Target, the rhodanese domain-containing protein of Wolinella succinogenes: MRGWKSLFGVVVMTLGLQAQTLELGSYLERFDYKEREEMKIKLAEALALYEAGEAEILDIRFQEEWEVWRLGFGKHIPLPELPGRLGELDKKRLIITICPHYDRALMARLYLVTQGFKARYLSDGMLGMVGYLRGANAKEFLEEIKR

Starting antibody Fv, numbered sequentially along each chain: VH: EVKLEESGGGLVQPGGSMKLSCAASGFIFSISTMDWVRQSPEKGLEWVAEIWNKAISRAIHYAESVKGRFTVSRDDSKSSVYLQMNSLRAEDTGIYYCSGSVTKYWGQGTLVTVSA VL: QVVLTQSPGIMSASPGEKVTITCSASSSVNNMYWFQQKPGTSPKLWIYSTSNLTSGVPARFRGSGSGTSYSLTISRMEAEDAATYYCQQGVGYPYTFGGGTKLEIK

In silico complex, binder last:
Amino acid sequence: MRGWKSLFGVVVMTLGLQAQTLELGSYLERFDYKEREEMKIKLAEALALYEAGEAEILDIRFQEEWEVWRLGFGKHIPLPELPGRLGELDKKRLIITICPHYDRALMARLYLVTQGFKARYLSDGMLGMVGYLRGANAKEFLEEIKR
Amino acid sequence: EVKLEESGGGLVQPGGSMKLSCAASGFIFSISTMDWVRQSPEKGLEWVAEIWNKAISRAIHYAESVKGRFTVSRDDSKSSVYLQMNSLRAEDTGIYYCSGSVTKYWGQGTLVTVSA
Amino acid sequence: QVVLTQSPGIMSASPGEKVTITCSASSSVNNMYWFQQKPGTSPKLWIYSTSNLTSGVPARFRGSGSGTSYSLTISRMEAEDAATYYCQQGVGYPYTFGGGTKLEIK
Repeated sequence: MRGWKSLFGVVVMTLGLQAQTLELGSYLERFDYKEREEMKIKLAEALALYEAGEAEILDIRFQEEWEVWRLGFGKHIPLPELPGRLGELDKKRLIITICPHYDRALMARLYLVTQGFKARYLSDGMLGMVGYLRGANAKEFLEEIKR
Repeated sequence: EVKLEESGGGLVQPGGSMKLSCAASGFIFSISTMDWVRQSPEKGLEWVAEIWNKAISRAIHYAESVKGRFTVSRDDSKSSVYLQMNSLRAEDTGIYYCSGSVTKYWGQGTLVTVSA
Repeated sequence: QVVLTQSPGIMSASPGEKVTITCSASSSVNNMYWFQQKPGTSPKLWIYSTSNLTSGVPARFRGSGSGTSYSLTISRMEAEDAATYYCQQGVGYPYTFGGGTKLEIK
């Protein structure tokens, strides 16, 4: 009667749980008309979602730009630092990326989507936002976000 | 004043069906993400389902334990969210809470008992 | 799926004591939510995105942590803080809760 020896058990090292991630090529292959509409957001909707606690606003300008002037609300992560600082963002909330116009904000939004975040870039830009948030509009906005 | 009011709970036999409703007021429902969460002595708090607002997406997600059996839906004109529960099991017993605005607001819950 | 283990399961604290409740994740998460629940009531969102206090939460509460280790701290225990506290991760589906920490006043 021949006995069989058990083979050495395979130790499987499980990588830590990762958020759903998507390679850029795979994102492009899935790009459709719906995504074309949903990649951006206009100012009125962005502020409404932020006031409701449904969204975070993320300024991705360089540190020096932020030091010269900044919004009194939202988060600041310079674009080059974003890959290393994803832990500061909340995946339960929509991330609205902003820069003065929208070119850097679009790049940040694309990256965040590939990293499993819900994200849109503000198509009106920070220039549009600060143009609206003046006088009574600013006062009312501050009262709403402090509720 | 924000209010979330769940209704439709009660006693049901295993394999049965039940529909829960949650009526909301005092906040802008149409832009709010809504969740169902249940609680039992054995399992504690357990997330059940999430439905995003229509303004940014209509994404719907379920806990694995209820997928294929439960369906969440919303009617923004009535400021209401629903949970259709089919093929109910004893382990589905618990208090079902409706919550809104990324779990900022909670209802008082409705008891669902699944027992022969 | 991410398992959250809260420690301790039950604890008591005297008024004025510092309280720390921990939440350990089975794999790395990027933030933590905390809920307070008193008997006969629904959960209340207490701390969101790791360290942000919900409006109306006393300043003596603090949330902190990263990776697999998170905590809720009360700098000076008050009688009204007696409750059960739950952590929750929202990084990936399914969202999961910890088992709770029952905090009692001495």

All structures and binding effects here are model predictions, and experiments might show otherwise.

## Candidate 1

How does binding shift, if at all, with VH S32V and VL S28K/Y33H?

Prediction: It shifts sharply downward, so the starting design remains the reference, the best so far. VL Y33 hydrogen-bonds to target D90 and R93 and rests against D90 and K92, while the two serines hardly engage. Losing the tyrosine is the likeliest cause, but the candidate has no reliable pose to confirm this.

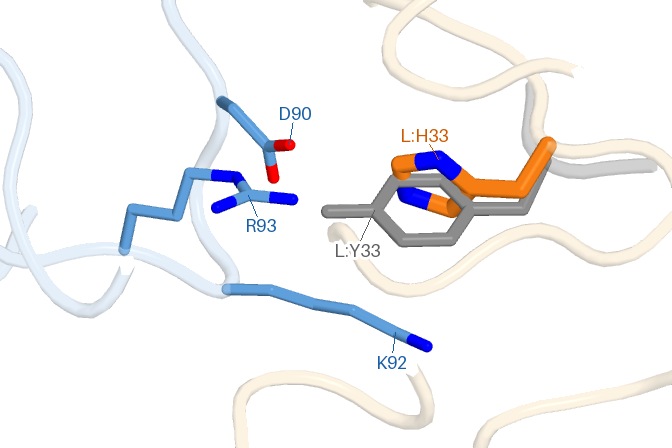
VL Y33H, laid onto the reference pose near target D90, K92 and R93, with the old side chain gray, the new orange and the target blue. In every panel, a dashed line is a polar contact in that particular model; the text follows the consensus of the predictions, so the two can differ.

## Candidate 2

Does VH I56L with VL Y33A/Y48L leave binding better or worse?

Prediction: Far worse, and the reference stays. There, VH I56 lies against target L94 and R120, and both VL tyrosines engage target R93. The candidate cannot be placed with confidence; removing both rings may leave that arginine unsupported.

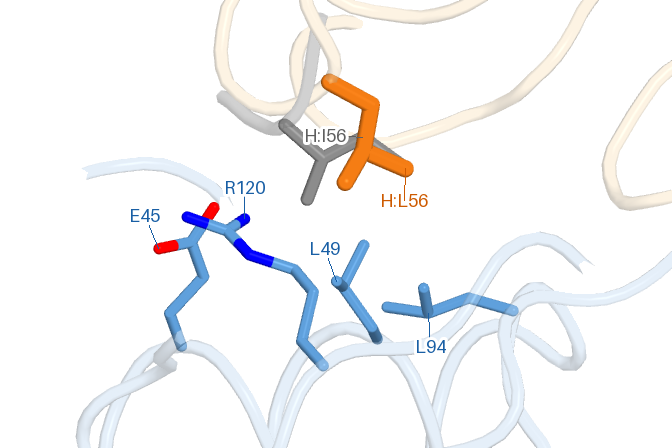
VH I56L near target L49, L94 and R120.

## Candidate 3

Should VH S101E with VL N31Y/Y95Q be considered a gain-of-binding variant?

Prediction: No, it loses binding and is set aside. VL Y31 gives up a hydrogen bond to the target L89 backbone for bonds to K75 and the E88 backbone. At target K92, VL Q95 substitutes a hydrogen bond for ring packing, and VL Q88 loses its bond. VH E101 stays peripheral. The disturbance around the lysine may outweigh the new contacts.

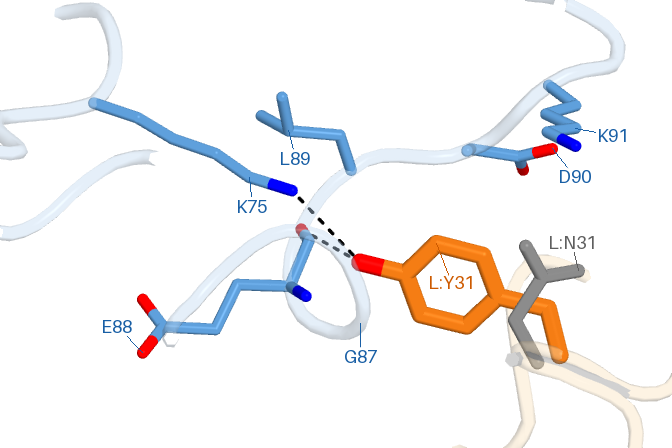
VL N31Y near target K75, E88, L89 and D90.

## Candidate 4

VL V91N: good idea or bad idea for binding?

Prediction: Good idea, modelled affinity rises, and this becomes the reference. The valine leans on target K91, whereas the asparagine only grazes K91 and Q20. These contacts do not explain the gain, though a polar side chain may suit a partly exposed position.

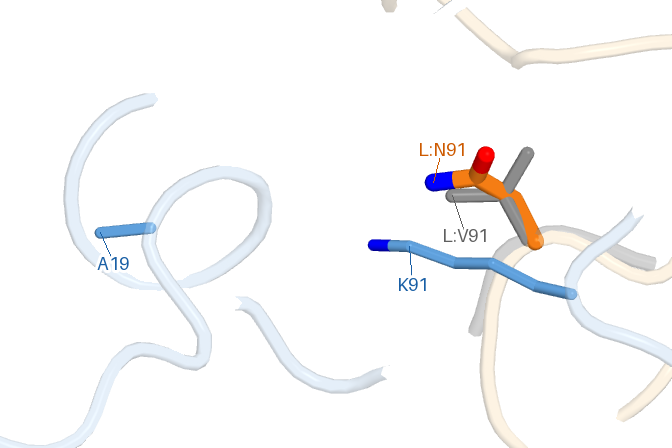
VL V91N near target A19 and K91.

## Candidate 5

Following VH T103Y and VL N31V/G92S, how does the binder compare with the reference?

Prediction: It binds better, and all three replacements carry forward. VH Y103 presses against target K92, which the threonine scarcely reaches, and VH D35 and E50 gain salt bridges to that lysine as VL Y33 and Q88 release it. VL V31 keeps contact with target D90 but loses the bond to the L89 backbone, and VL S92 makes no lasting contact. Pairing the lysine's charge plausibly drives the gain, though no replacement is tested alone.

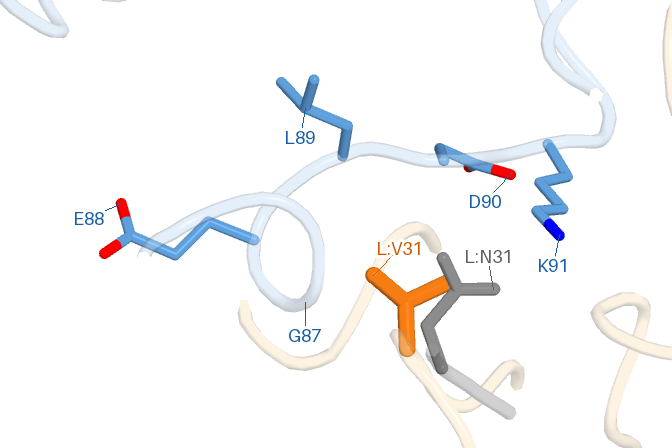
VL N31V near target L89 and D90.

## Candidate 6

Which way, if either, does binding shift with VH A59W and VL Y33H/S49K?

Prediction: Steeply downward, so the reference holds. VL Y33 and S49 both hydrogen-bond to target D90 and R93. In their place, VL H33 disengages and VL K49 pairs with target E56. VH W59 gains packing against target K118, but VH I31 leaves target A48 and L49. The new contacts apparently cannot make up for the lost ones.

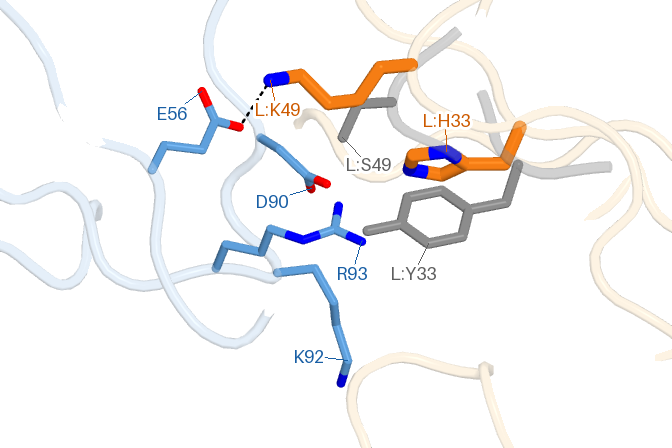
VL Y33H/S49K near target E56, D90, K92 and R93.

## Candidate 7

Is binding better or worse after VH V102A and VL Y93I/Y95I?

Prediction: Worse, and none is kept. VH V102 spans target E54, K92 and R93, while alanine reaches only K92. VL I95 largely loses the tyrosine's hold on that lysine, and VL I93 loses a faint contact with target K118. Thinner packing around the target loop is a likely explanation.

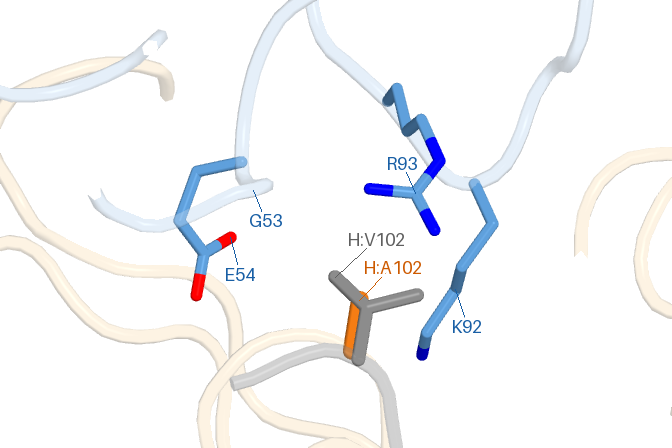
VH V102A near target E54, K92 and R93.

## Candidate 8

Does VH T33D with VL N30Y/Y93G count as a gain-of-binding variant?

Prediction: No, it loses binding, and the reference stands. VH D33 forms a salt bridge with target K118, but loses the side-chain hydrogen bond to target E54 and sets a negative charge beside it. VL Y30 packs more broadly, at the cost of bonds to the target L86 and L89 backbone, and VL G93 has no stable contact. Repulsion and lost hydrogen bonds may both contribute.

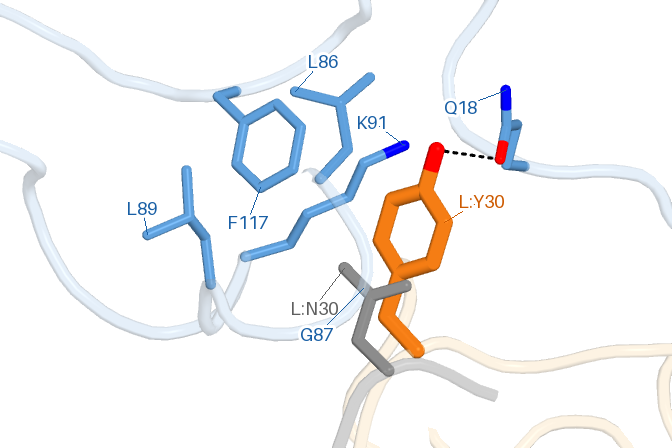
VL N30Y near target L86, G87, K91 and F117.

## Candidate 9

VH A55H/I56E with VL Y93Q: good or bad for binding?

Prediction: Bad; computed binding drops, and the candidate is discarded. VH H55 hydrogen-bonds to target E45, and VH E56 makes a salt bridge with target R120 while losing its backbone bond there and its contact with L49. VL Q93 remains marginal. The contacts give no clear cause, but a charge may sit poorly against hydrophobic target L94.

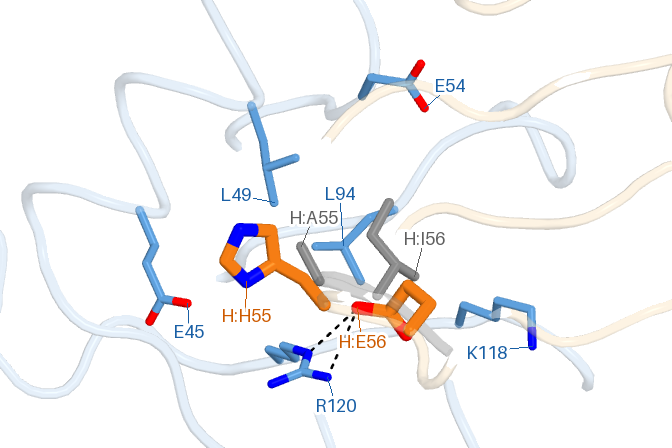
VH A55H/I56E near target E45, L49, L94 and R120.

## Candidate 10

After VH I56V and VL N30G/G90V, how does binding compare with the reference?

Prediction: It is stronger, making this the new reference. VL V90 packs against target K92, where glycine offers almost nothing, and VL Y33 regains contact with that lysine. VH V56 keeps target L94 and K118 but releases L49 and R120, while VH S57 gains a hydrogen bond to target E38. VL G30 gives up bonds to the target backbone. A snugger enclosure of the lysine may outweigh these losses, though the credit belongs to the set.

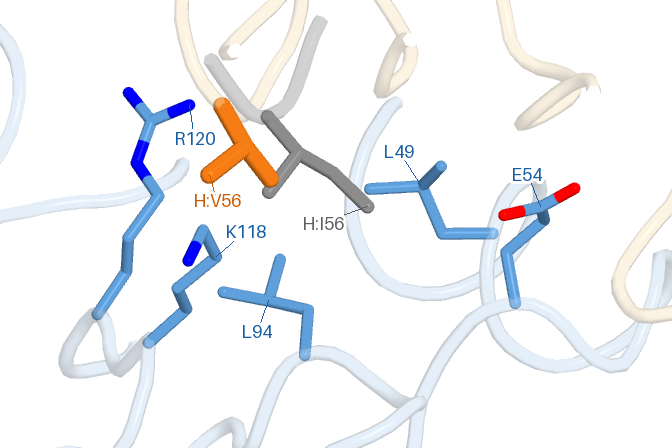
VH I56V near target L49, L94, K118 and R120.

## Candidate 11

How, if at all, do VH N53L/S101D and VL V90W shift binding?

Prediction: Far downward, leaving the reference in place. VH L53 exchanges a hydrogen bond to target E54 for contact with L49, and VH D101 brings a like charge near target E54. VL W90 still meets target K92, but VL Y33 and Y95 no longer do. Both repulsion and crowding by the bulky indole are plausible causes.

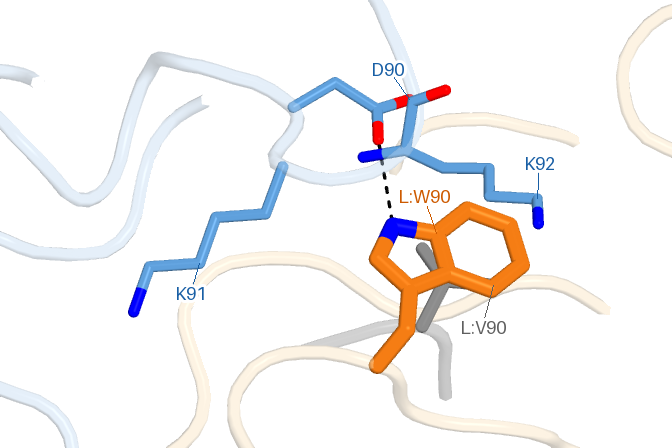
VL V90W near target D90, K91 and K92.

## Candidate 12

Does VH S32A leave binding better or worse than the reference?

Prediction: Neither; binding looks about equal, and serine stays. Both side chains only brush target E54, so the hydroxyl seems dispensable. VH V102 loses contact with target R93 at no evident cost.

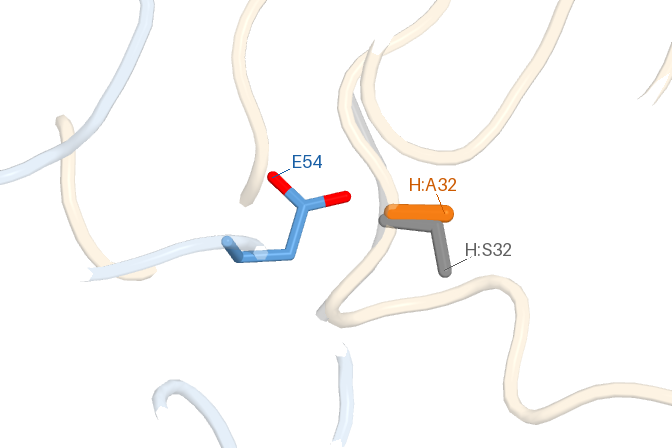
VH S32A near target E54.

## Candidate 13

Is VH A55M/S57G/S101A a gain-of-binding variant?

Prediction: No, the effect is about neutral, and the reference is unchanged. VH M55 adds packing against target I41, E45 and R120, VH G57 loses the hydrogen bond to target E38, and VH A101 stays at the fringe. The gain and loss may cancel, or both may matter little.

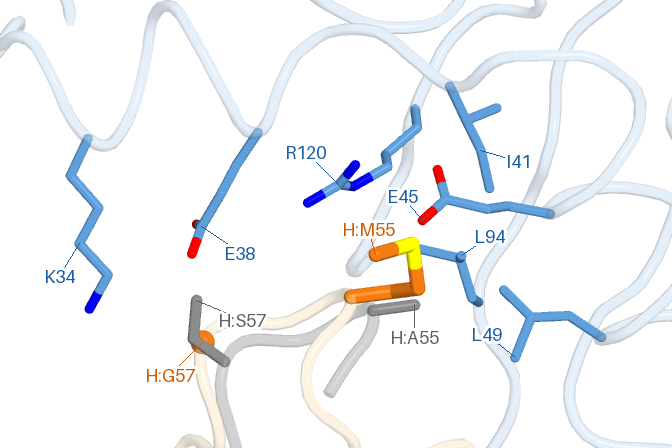
VH A55M/S57G near target E38, I41, E45, L49 and R120.

## Candidate 14

VH K104R: a good or bad idea for binding?

Prediction: Neither, really. Modelled binding holds steady, and lysine is retained. Either residue hydrogen-bonds to the backbone of target A52, which suggests that both long, positive side chains can do this job.

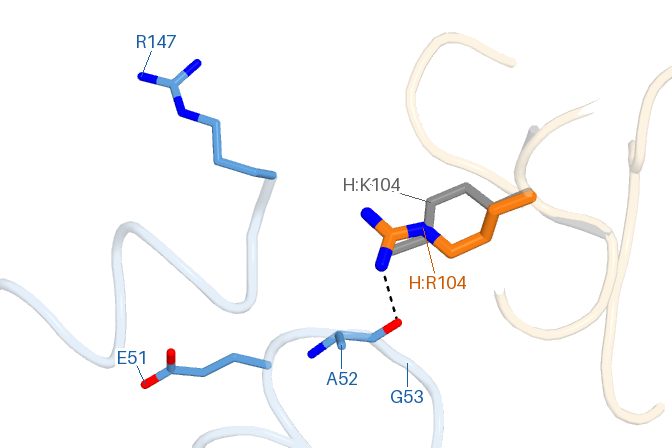
VH K104R near target E51, A52 and R147.

## Candidate 15

Following VH I31V and VL Y33D/Y48E, how does the binder compare?

Prediction: It binds far worse than the reference, which stays. VL D33 and E48 form salt bridges with target K92 and R93, respectively, but the tyrosine packing is gone and VL E48 sits near negatively charged target D90. VL V31 and S49 also lose interactions with that aspartate, and VH V31 keeps target L49 but not A48. Because this target loop carries both charges, added acids may repel as well as attract.

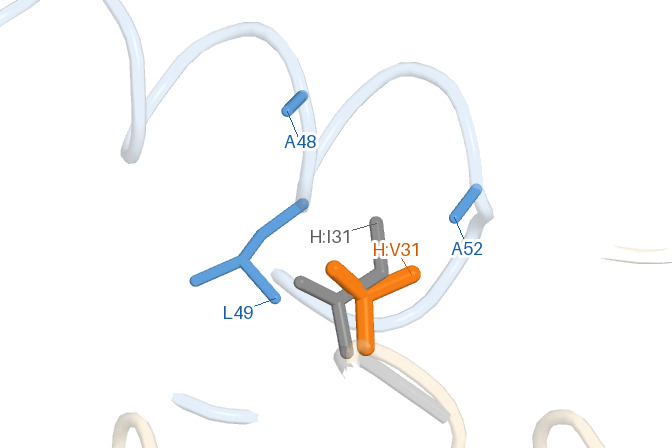
VH I31V near target A48, L49 and A52.

## Candidate 16

What shift in binding, if any, comes with VH W52G and VL Y48F/Y95L?

Prediction: A large downward one, so nothing carries forward. In the reference, VH W52 lies across target K92, R93 and K118, VL Y48 meets target R93, and VL Y95 meets target K92. No dependable pose emerges for the candidate, so its contacts are unknown, but removing the tryptophan ring could leave a sizeable gap.

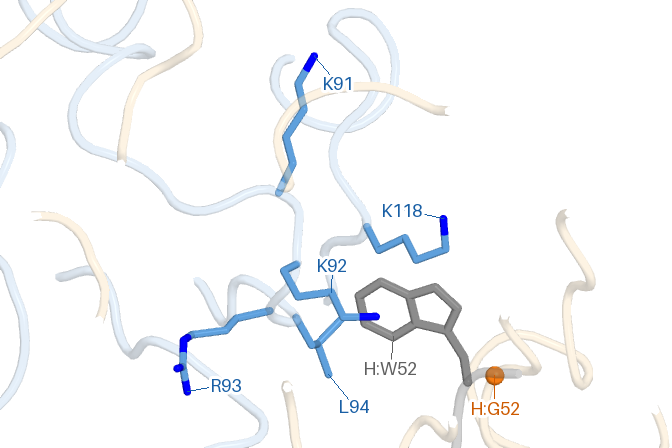
VH W52G, laid onto the reference pose near target K92, R93 and K118.

## Candidate 17

With VH D35E/A59W and VL Y95Q, does the binder hold the target more or less tightly than the reference does?

Prediction: Much less tightly, and the reference is kept. VH E35 preserves the salt bridge to target K92, VH W59 settles against target K118, and VL N91 gains bonds to the target backbone. However, VL Q95 hardly reaches target K92, and VH V102 leaves target R93. Losing the tyrosine ring may matter most, though the contacts do not fully explain so large a drop.

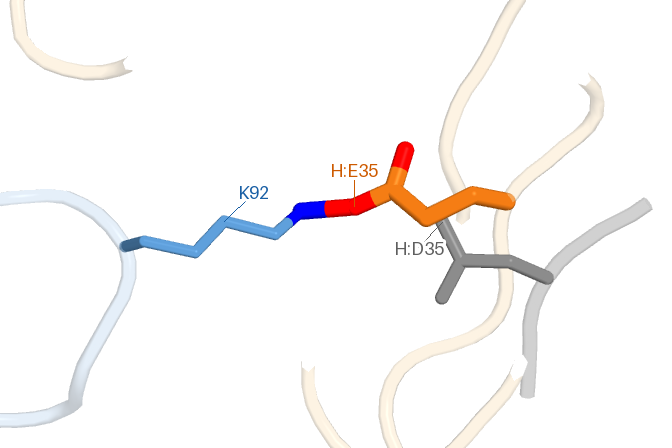
VH D35E near target K92.

## What does this target want from a binder?

The overall best is candidate 10, predicted to bind far better than the start, with a confidently modelled interface. It carries VH I56V/T103Y and VL N30G/N31V/G90V/V91N/G92S.

Its sequence: VH: EVKLEESGGGLVQPGGSMKLSCAASGFIFSISTMDWVRQSPEKGLEWVAEIWNKAVSRAIHYAESVKGRFTVSRDDSKSSVYLQMNSLRAEDTGIYYCSGSVYKYWGQGTLVTVSA VL: QVVLTQSPGIMSASPGEKVTITCSASSSVGVMYWFQQKPGTSPKLWIYSTSNLTSGVPARFRGSGSGTSYSLTISRMEAEDAATYYCQQVNSYPYTFGGGTKLEIK

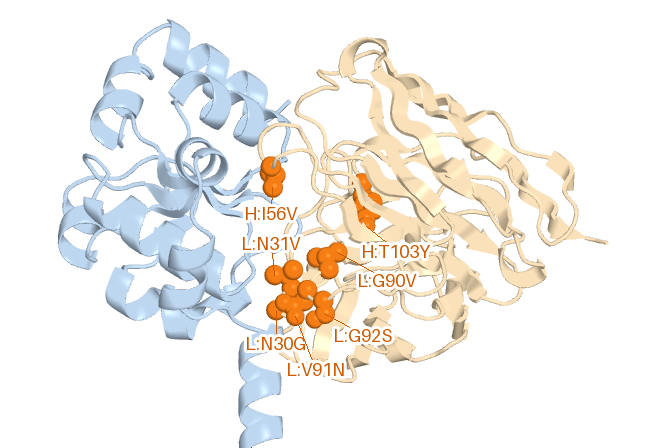
The whole final complex, with the target pale blue, the binder pale orange and side chains that differ from the start as orange spheres.

The predictions favor a binder built around the target loop at D90, K92 and R93. Target K92 is best served by acids for its charged tip, VH D35 and E50, and by rings and valines for its hydrocarbon stem: VH W52, V102 and Y103, and VL Y33, V90 and Y95. Target D90 and R93 suit hydrogen-bonding and aromatic partners, supplied by VL Y33, Y48 and S49. Every candidate that replaces VL Y33, Y48 or Y95 loses predicted binding, though always alongside other replacements.

Beyond that loop, the models favor neutral hydrogen-bonding residues at VH 33 and 53, facing target E54, and aliphatic ones at VH 31 and 56, facing target A48, L49 and L94. Asparagine over valine at VL 91 is the only gain traced to a single replacement. VH 32 and 104 tolerate conservative changes.

The predictions argue against adding acids beside target E54 or D90, crowding target K92 with a very large residue at VL 90, and trading aromatic packing for extra salt bridges or hydrogen bonds.